# Nanobody swaps against a Shewanella DUF1904 protein

The target was a DUF1904 domain-containing protein from Shewanella.

Target sequence: MPHIRVSGIPEAAVATLSIDLLKALADICQAKPESFILDWINSNSYRDGDQIKDIAQVEVLWFPKDPETHHRAQTVIREALLKVYPGLKHVIVMFRELEPSTYYKDGQHY

Starting nanobody, numbered sequentially like the target: EVQLVESGGGVVQPGGSLRLSCVASRIDVSKDNMAWYRQTPGNQRDWLATILRNGATEYADSVKGRFTVSRDNAKNTVYLQMNSLRPEDTALYYCRDLNGDYWGQGTLVTVSS

This is the structural model for those sequences.
């Protein structure tokens, strides 16, 4: 079950992002859109005493995928982010693989 | 739409063997994470075995050493080889696509003398 966590942009932008992004990612994965959860992460990022305001960070937690799927997913994520918040200097997308045997939903692992 | 079709179930004596098949359509099993489950009446589906896209496998303790999950990418098919079958292995057996959360319809295995 994919979890997508976005920081570095306003909550309203993440809400807008959710309209089409999850359907596009589900298509890439041959999965159901309702299996995806998109979270806005309220955080402040700093460098050398200054707050960073032009970098979006996206963490995707999902079951193992092939490299082509990673590339397609990061492309779709990056394009969607730039559309909803065009002032970004950088978009960073990170993938973390979940093991099905350690991922529980309603008391049972996958 | 994604479809998973299990086959190979039947009646077998204790100590016997069966090989179950799960033929997939509209997904590529070589790039997916696939699992086998079983269900007895009135109970939840129990996880048995997983084969990850990279080929790594995991097994529930109850079947470890007796069951083997594998796949044939050319046939887009996942297998469950079941050896040393016991009466408690009697169940409806399902394959599952973990990425899309799709299930097959199941194939019945009955272990009876």
């Amino acid at each position: 079950m994919p979890h997508i966590r976005v920081s570095g942009i306003p909550e309203a932008a993440v809400a807008t992002l959710s309209i089409d992004l999850l359907k596009a990612l589900a298509d890439i994965c041959q999965a159901k859109p309702e299996s995806f959860i998109l979270d806005w992460i309220n955080s402040n990022s700093y460098r050398d005493g200054d707050q960073i305001k032009d970098i979006a960070q996206v963490e995707v937690l999902w079951f193992p995928k092939d490299p082509e799927t990673h590339h397609r997913a990061q492309t779709v994520i990056r394009e969607a982010l730039l559309k909803v918040y065009p002032g970004l200097k950088h978009v960073i997308v990170m993938f973390r693989e979940l093991e099905p045997s350690t991922y529980y939903k309603d008391g049972q692992h996958y | 739409e994604v479809q998973l079709v299990e086959s190979g179930g039947g009646v077998v004596q204790p100590g016997g063997s069966l090989r179950l098949s799960c033929v997939a359509s509209r997904i590529d099993v070589s790039k997916d994470n696939m699992a086998w489950y079983r269900q007895t009446p009135g109970n939840q589906r129990d996880w048995l075995a997983t084969i990850l896209r990279n080929g790594a496998t995991e097994y529930a303790d109850s079947v470890k050493g007796r069951f083997t999950v594998s796949r044939d990418n050319a046939k887009n098919t996942v297998y469950l080889q079941m050896n040393s079958l016991r009466p408690e292995d009697t169940a409806l057996y399902y394959c599952r696509d973990l990425n899309g959360d799709y299930w097959g319809q199941g194939t019945l295995v009955t272990v009876s003398s």

All structures and shifts in binding described here were computed, and none was checked by experiment.

## The three CDRs and the target's Lys32 and Pro64 loops

Round 1 tried Asn33Tyr/Tyr102Pro, in the binder's CDR1 and CDR3, and the model found it far less likely to bind than the start. Asn33 had hydrogen-bonded to the backbone of target Pro64, and Tyr102 had rested against target Lys32. The variant could not be placed reliably, so the contacts offered no explanation. Added bulk or proline's restricted backbone might have been responsible, and both swaps were dropped.

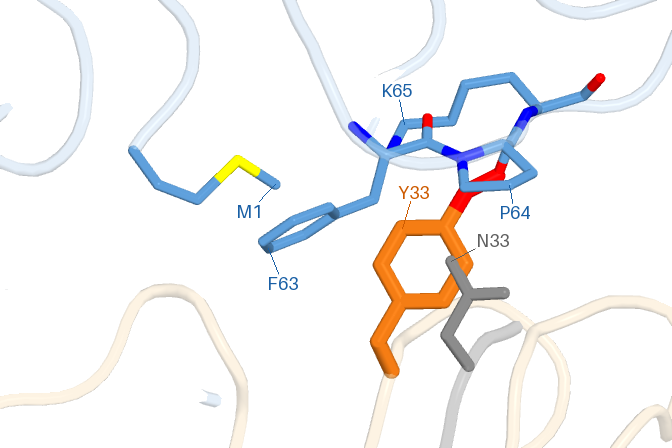
Asn33Tyr, with the old side chain in gray, the new one in orange, and target Met1, Phe63, Pro64 and Lys65 in blue. Only one of the repeated predictions is pictured each time, with dashes for its possible hydrogen bonds; the text follows the consensus of the predictions, so the two can differ.

Round 2 put Asn99His/Tyr102Trp into CDR3, again making binding far less likely by the model. Asn99 had only grazed target Ala31 and Phe63 through Lys65, so a larger ring might have fitted poorly. With no dependable complex this remained a guess, and the starting design stayed.

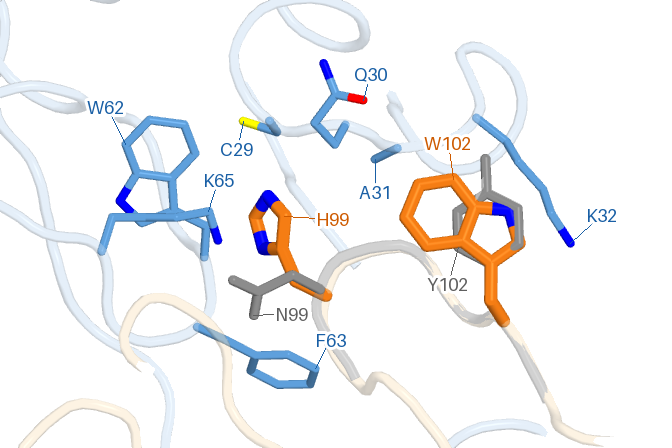
Asn99His/Tyr102Trp laid onto the earlier design's pose, near target Gln30, Lys32, Phe63 and Lys65.

Round 3, Arg53Asn/Tyr102Trp, was more likely to bind by the model and became the best design so far. In CDR2, Arg53 had lain along target Pro64, Lys65 and Asp66, whereas Asn53 reached only Pro64. Trp102 kept the contact with target Lys32 and added a hydrogen bond to the backbone of target Gln30. Either that bond or the removal of a positive charge beside Lys65 could have helped. Since Trp102 was acceptable here, suspicion for round 2 fell on His99.

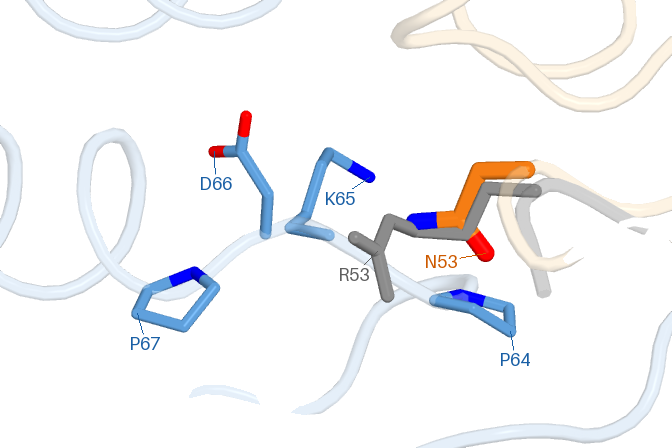
Arg53Asn beside target Pro64, Lys65, Asp66 and Pro67.

Round 4 added Asn53Tyr/Asn99Asp, which raised the modelled likelihood of binding and gave a new best design so far. Tyr53 covered target Pro64 through Asp66 and hydrogen-bonded to the Lys65 backbone. Asp99 turned asparagine's glancing contacts into a salt bridge with that same lysine, adding charge with little change in size. Binder Lys31 also paired with target Asp66, and binder Asp32 settled against target Gln30. Both swaps plausibly suited this loop, but their contributions were not separated.

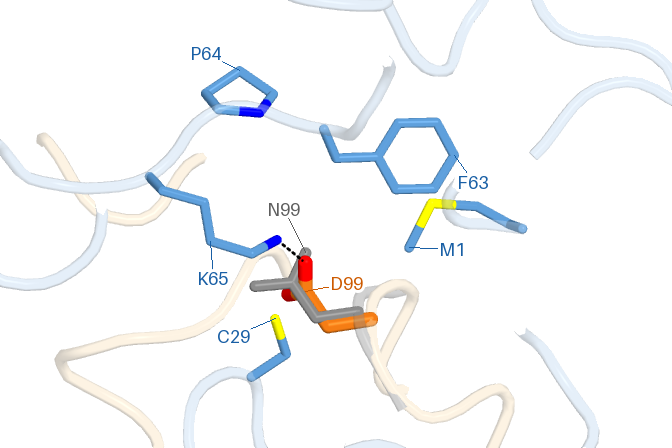
Asn99Asp among target Met1, Cys29, Phe63, Pro64 and Lys65.

## The target's Tyr110 patch and Pro64 loop

Round 5 made the single CDR3 swap Arg96Ile. By the model it was less likely to bind than the best design so far, and it was discarded. Arg96 had lain against target Tyr110, while the shorter, branched isoleucine found no lasting partner. Binder Tyr37 gained contacts with target His109 and Tyr110, but binder Leu52 lost its packing with target Pro100, as did binder Asp32 with target Gln30. Arginine's reach and flat end probably suited the aromatic ring.

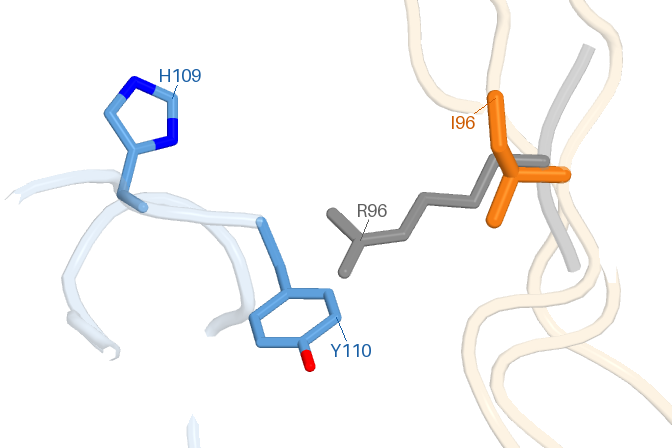
Arg96Ile next to target His109 and Tyr110.

In round 6, Tyr53Phe left the design about as likely to bind, by the model. Phenylalanine still covered target Pro64 through Asp66 but, lacking the hydroxyl, made no hydrogen bond to the Lys65 backbone. That bond apparently mattered little, though Tyr53 was retained. The binder's Asp32 and Leu52 lost the same packing as in round 5, suggesting that those losses alone had not caused the earlier setback.

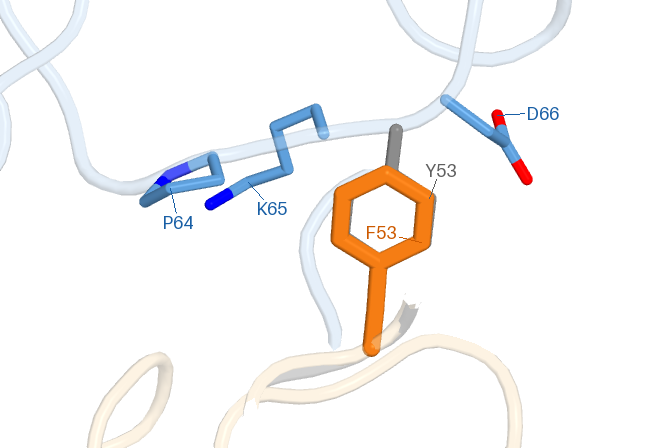
Tyr53Phe alongside target Pro64, Lys65 and Asp66.

Round 7 combined Asn33Tyr/Tyr53Leu, which the model judged far less likely to bind, and neither was kept. Tyr33 leaned on target Pro64 and Pro100 but gave up asparagine's backbone hydrogen bond, while Leu53 touched only Pro64. CDR1 also lost hydrogen bonds to target Gln30 and a salt bridge to target Glu68. Together with round 1, this suggested that bulk at binder position 33 disturbed CDR1, although leucine may have contributed.

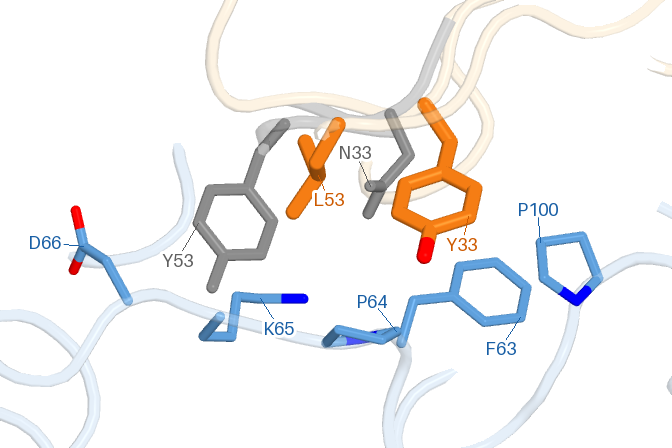
Asn33Tyr/Tyr53Leu with target Phe63 through Asp66 and Pro100.

Round 8 tested Tyr53Gln, and the modelled likelihood of binding was essentially unchanged. Glutamine kept the contacts with target Pro64 and Lys65, including the backbone hydrogen bond, but no longer covered Asp66. A ring therefore seemed optional when a neutral side chain could reach along this loop. Tyr53 stayed in place.

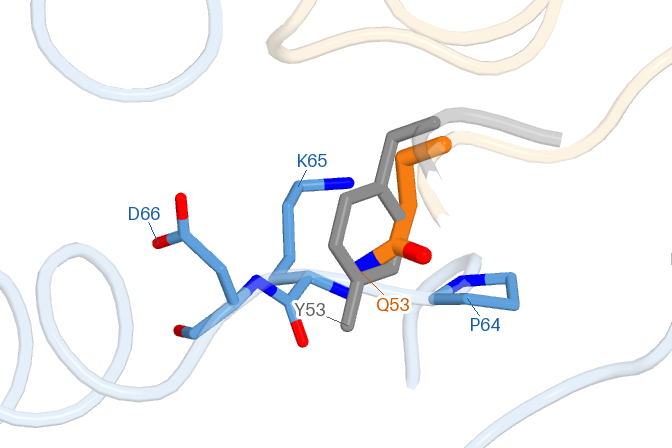
Tyr53Gln near target Pro64, Lys65 and Asp66.

Round 9 brought Leu98Phe into CDR3, made binding less likely by the model, and was set aside. Both side chains met target Phe63, Pro100 and Tyr110, a hydrophobic cluster. Binder Trp102 gained some packing, but binder Leu52 lost target Pro100 and binder Glu58 lost its hydrogen bond to target Ser101. The larger ring may have nudged the target away from CDR2.

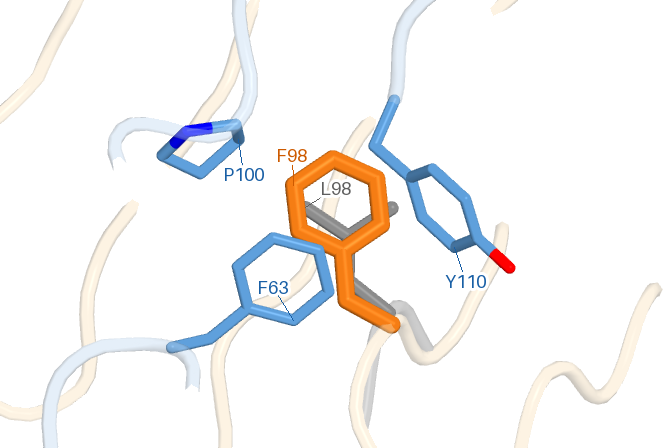
Leu98Phe among target Phe63, Pro100 and Tyr110.

With Arg96Asn/Leu98Ile, round 10 also came out less likely to bind in the model. Asn96 merely brushed target Tyr110, and Ile98 held target Phe63 and Tyr110 but missed Pro100. The two CDR2 contacts lost in round 9 disappeared again, despite gains by binder Tyr37 and Asp101. Shorter reach at 96 or different branching at 98 could have loosened the fit, and neither swap went forward.

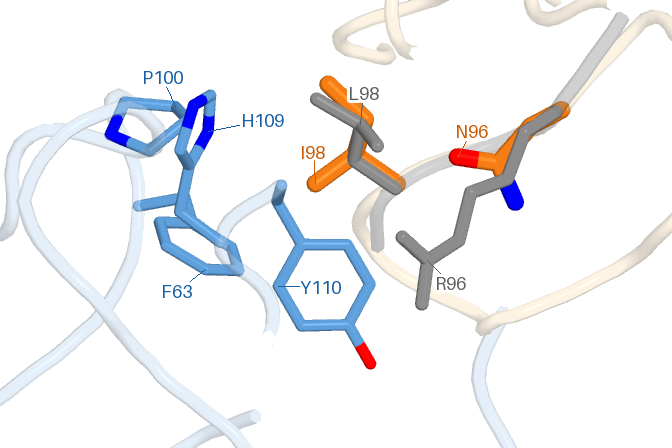
Arg96Asn/Leu98Ile facing target Phe63, Pro100, His109 and Tyr110.

Round 11 paired Tyr53Arg/Arg96Thr. The model rated it far less likely to bind, and it was dropped. No trustworthy arrangement emerged to show what replaced the contacts of Tyr53 with the target's Pro64 loop or of Arg96 with target Tyr110. A positive charge near target Lys65 and a short side chain at 96 were both plausible costs.

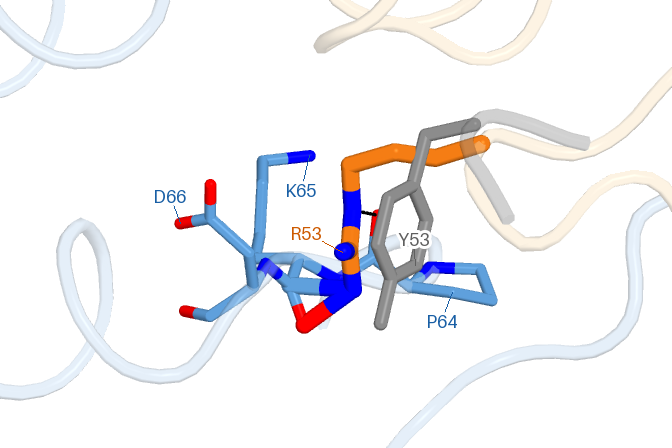
Tyr53Arg with target Pro64, Lys65 and Asp66.

## CDR1 and its neighbors around target Gln30 and Lys65

Round 12 changed CDR1 with Asp28Val/Asn33His, leaving the design far less likely to bind by the model. The backbone of Asp28 had hydrogen-bonded to target Gln30, whereas Val28 made no consistent contact. His33 traded the hydrogen bond to target Pro64 for packing against target Phe63, Pro64 and Pro100, and binder Lys31 lost its salt bridge to target Asp66. As in round 7, a ring at 33 coincided with lost polar contacts nearby. Both swaps were rejected.

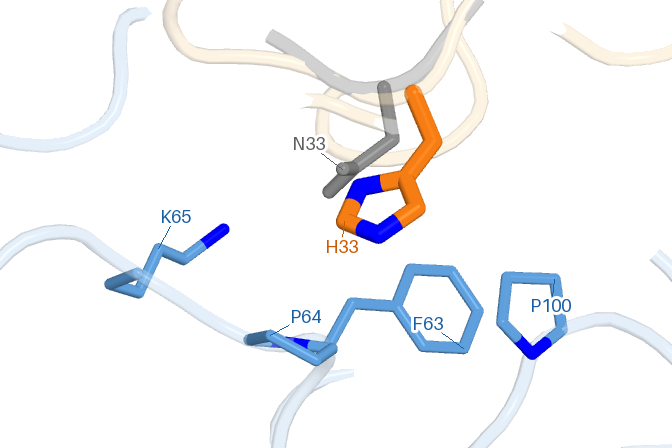
Asn33His beside target Phe63, Pro64, Lys65 and Pro100.

Round 13, Tyr53Arg/Glu58Asn in CDR2, sharply lowered the modelled likelihood of binding and was not kept. Arg53 touched target Lys65 and Asp66 but lost Pro64 and the backbone hydrogen bond. Asn58 removed a negative charge near target Glu99, yet also gave up the hydrogen bond to target Ser101. CDR1 lost bonds to target Gln30 and Asp66 as well, so any relief from repulsion was apparently outweighed.

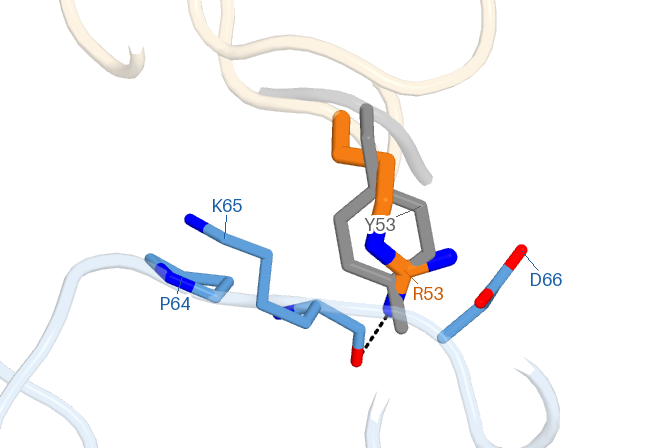
Tyr53Arg next to target Pro64, Lys65 and Asp66.

Round 14 made the single CDR1 swap Val29Ser, which was more likely to bind by the model and became the best design so far. Neither side chain engaged the target consistently, and binder Asp32 even lost its packing against target Gln30 while keeping its hydrogen bond. The contacts did not explain the gain, though a smaller, polar residue might have suited the loop's own shape.

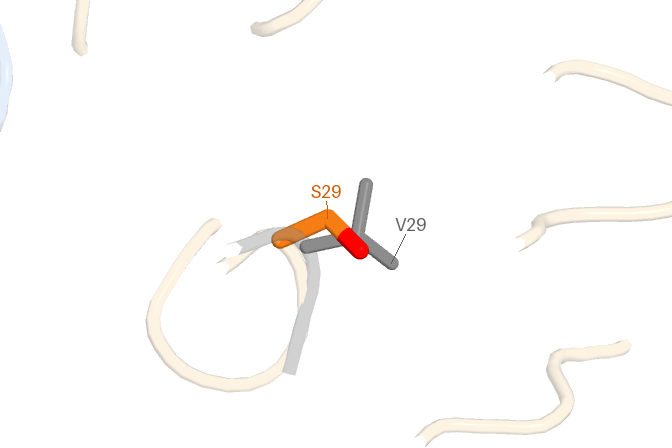
Val29Ser, with no target residue close enough to be drawn.

Round 15 tried Ile27Tyr/Gly100Ser, in CDR1 and CDR3, and the model found binding less likely. Ile27 had sat against target Gln30, which Tyr27 only skimmed. Ser100, like glycine, made just fleeting contacts, now extending to target Lys32. Binder Asp32 and Trp102 both lost their hydrogen bonds to Gln30, suggesting that added bulk at either position unsettled the fit around it. The pair was discarded.

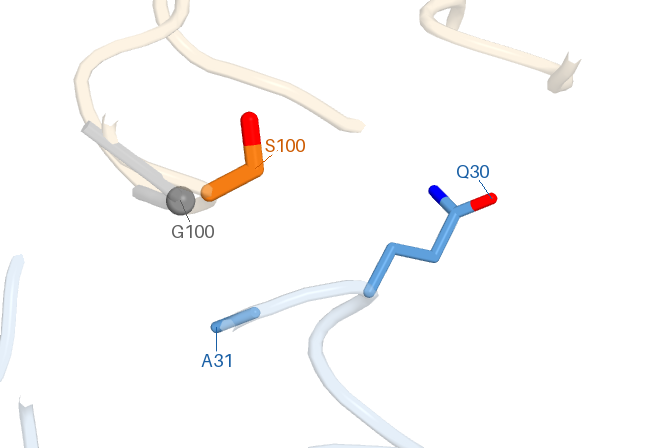
Gly100Ser near target Gln30 and Ala31.

In round 16, Tyr53Lys alone made the design far less likely to bind by the model, so tyrosine remained. Lys53 hydrogen-bonded to the backbone of target Pro64, but lost tyrosine's broad packing and placed its charge close to target Lys65. Binder Lys31, Asp32 and Asn33 each lost a polar contact, although CDR3 gained contacts. Because neutral, flexible glutamine had been tolerated, repulsion was a likely cause, consistent with the arginine variants too.

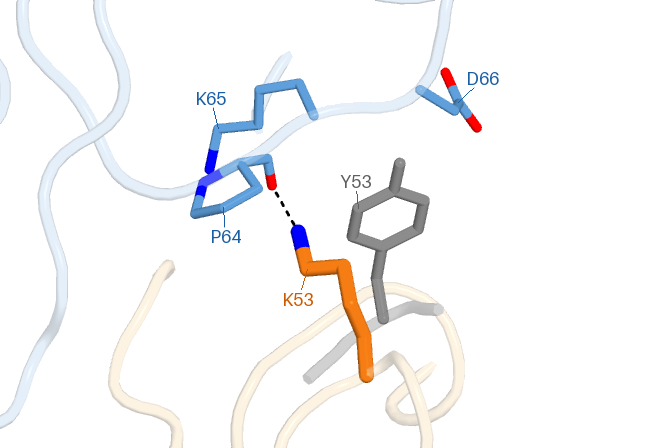
Tyr53Lys alongside target Pro64, Lys65 and Asp66.

## CDR3 and the CDR1 edge

Round 17 introduced Asp99Ile/Gly100Tyr into CDR3. By the model it was far less likely to bind, and it went no further. Isoleucine could not preserve the salt bridge to target Lys65, and tyrosine put a large ring where glycine had lightly met target Gln30 and Ala31. Either could have hurt, but the complex was too uncertain to interpret.

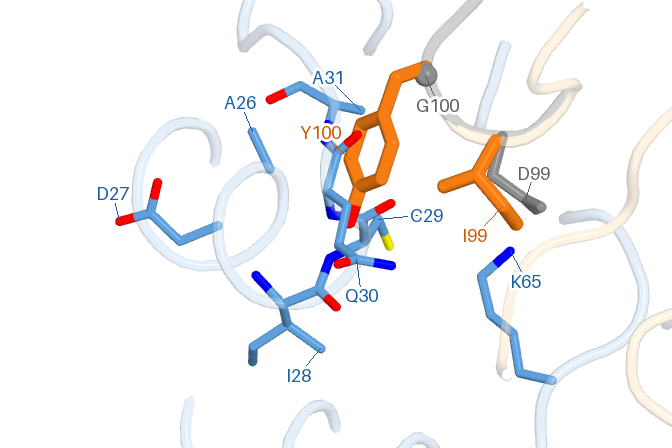
Asp99Ile/Gly100Tyr laid onto the earlier design's pose, near target Ala26 through Ala31 and Lys65.

Round 18 combined Asp28Lys/Arg96Tyr, for which the model made binding far less likely. Tyr96 still met target Tyr110, but Lys28 only grazed target Cys29 and Gln30, without the former backbone hydrogen bond. Binder Ile27 and Asp32 also lost contacts with Gln30, and binder Leu52 left target Pro100. This hinted at a displaced CDR1 without clearing the swap at 96, and both were dropped.

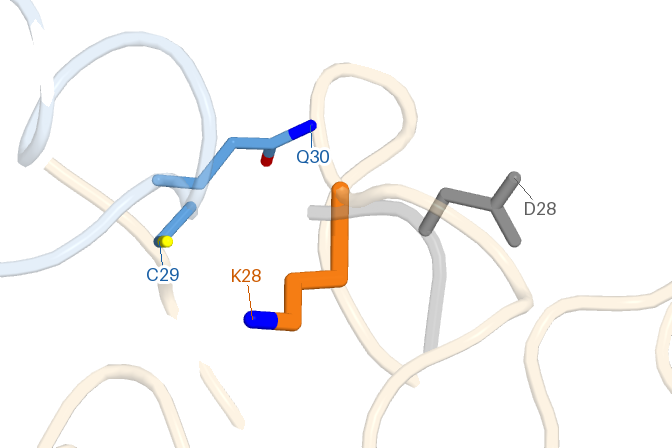
Asp28Lys beside target Cys29 and Gln30.

Round 19, Asp28Gly/Leu98Phe, was far less likely to bind in the model and was also rejected. Phe98 retained leucine's hydrophobic partners, but Gly28 came away from target Gln30, and binder Ile27 and Asp32 lost contacts there too. New hydrogen bonds from binder Tyr37, Arg96 and Asp101 did not compensate. The drop exceeded that for Leu98Phe alone on an earlier design, so glycine's flexibility may have added a cost.

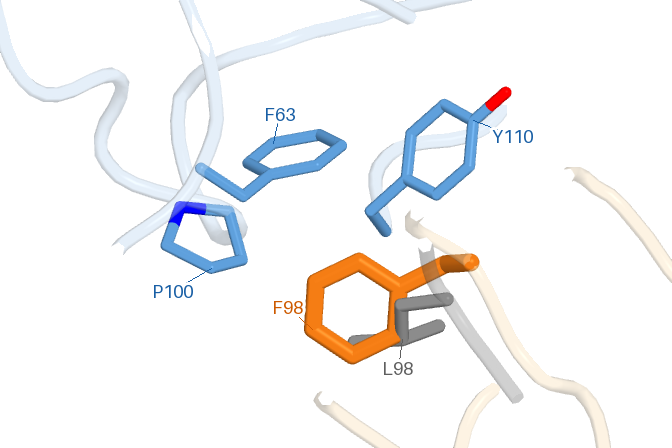
Leu98Phe facing target Phe63, Pro100 and Tyr110.

## The whole interface

The best design overall came from round 14 and carried Val29Ser/Arg53Tyr/Asn99Asp/Tyr102Trp. By the model, it was far more likely to bind than the start, and its interface was predicted with confidence.

Final sequence: EVQLVESGGGVVQPGGSLRLSCVASRIDSSKDNMAWYRQTPGNQRDWLATILYNGATEYADSVKGRFTVSRDNAKNTVYLQMNSLRPEDTALYYCRDLDGDWWGQGTLVTVSS

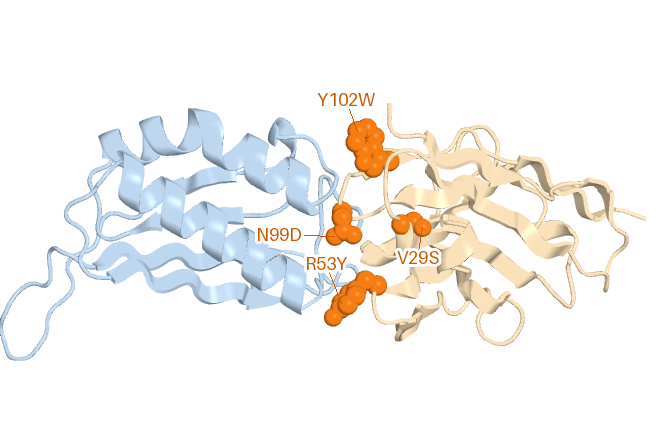
The final complex, with the target in pale blue, the binder in pale orange and the side chains that differ from the start as orange spheres.

Along the target's Pro64 loop, the predictions favored a neutral side chain with good reach at binder position 53, where tyrosine, phenylalanine and glutamine fared alike. The favored design also had a compact hydrogen-bonding Asn33, an acidic Asp99 opposite target Lys65, and a basic Lys31 opposite target Asp66 and Glu68.

Around target Gln30, they favored keeping the binder's Ile27, Asp28 and Asp32 contacts, with Trp102 spanning target Gln30 and Lys32 and a small serine at binder position 29. At target Phe63, Pro100 and Tyr110, they preferred a medium-sized hydrophobic Leu98 and a long Arg96. Binder Leu52 and Glu58 supported that patch, while framework Gln44, Arg45 and Trp47 met target Gln108 and His109.

The clearest things to avoid, each isolated by a single swap, were lysine at 53, isoleucine at 96 and phenylalanine at 98. With less certainty, because the swaps came in pairs, the predictions also disfavored arginine at 53, rings at 33, added bulk at 27 or 100, and replacing Asp28 or Asp99.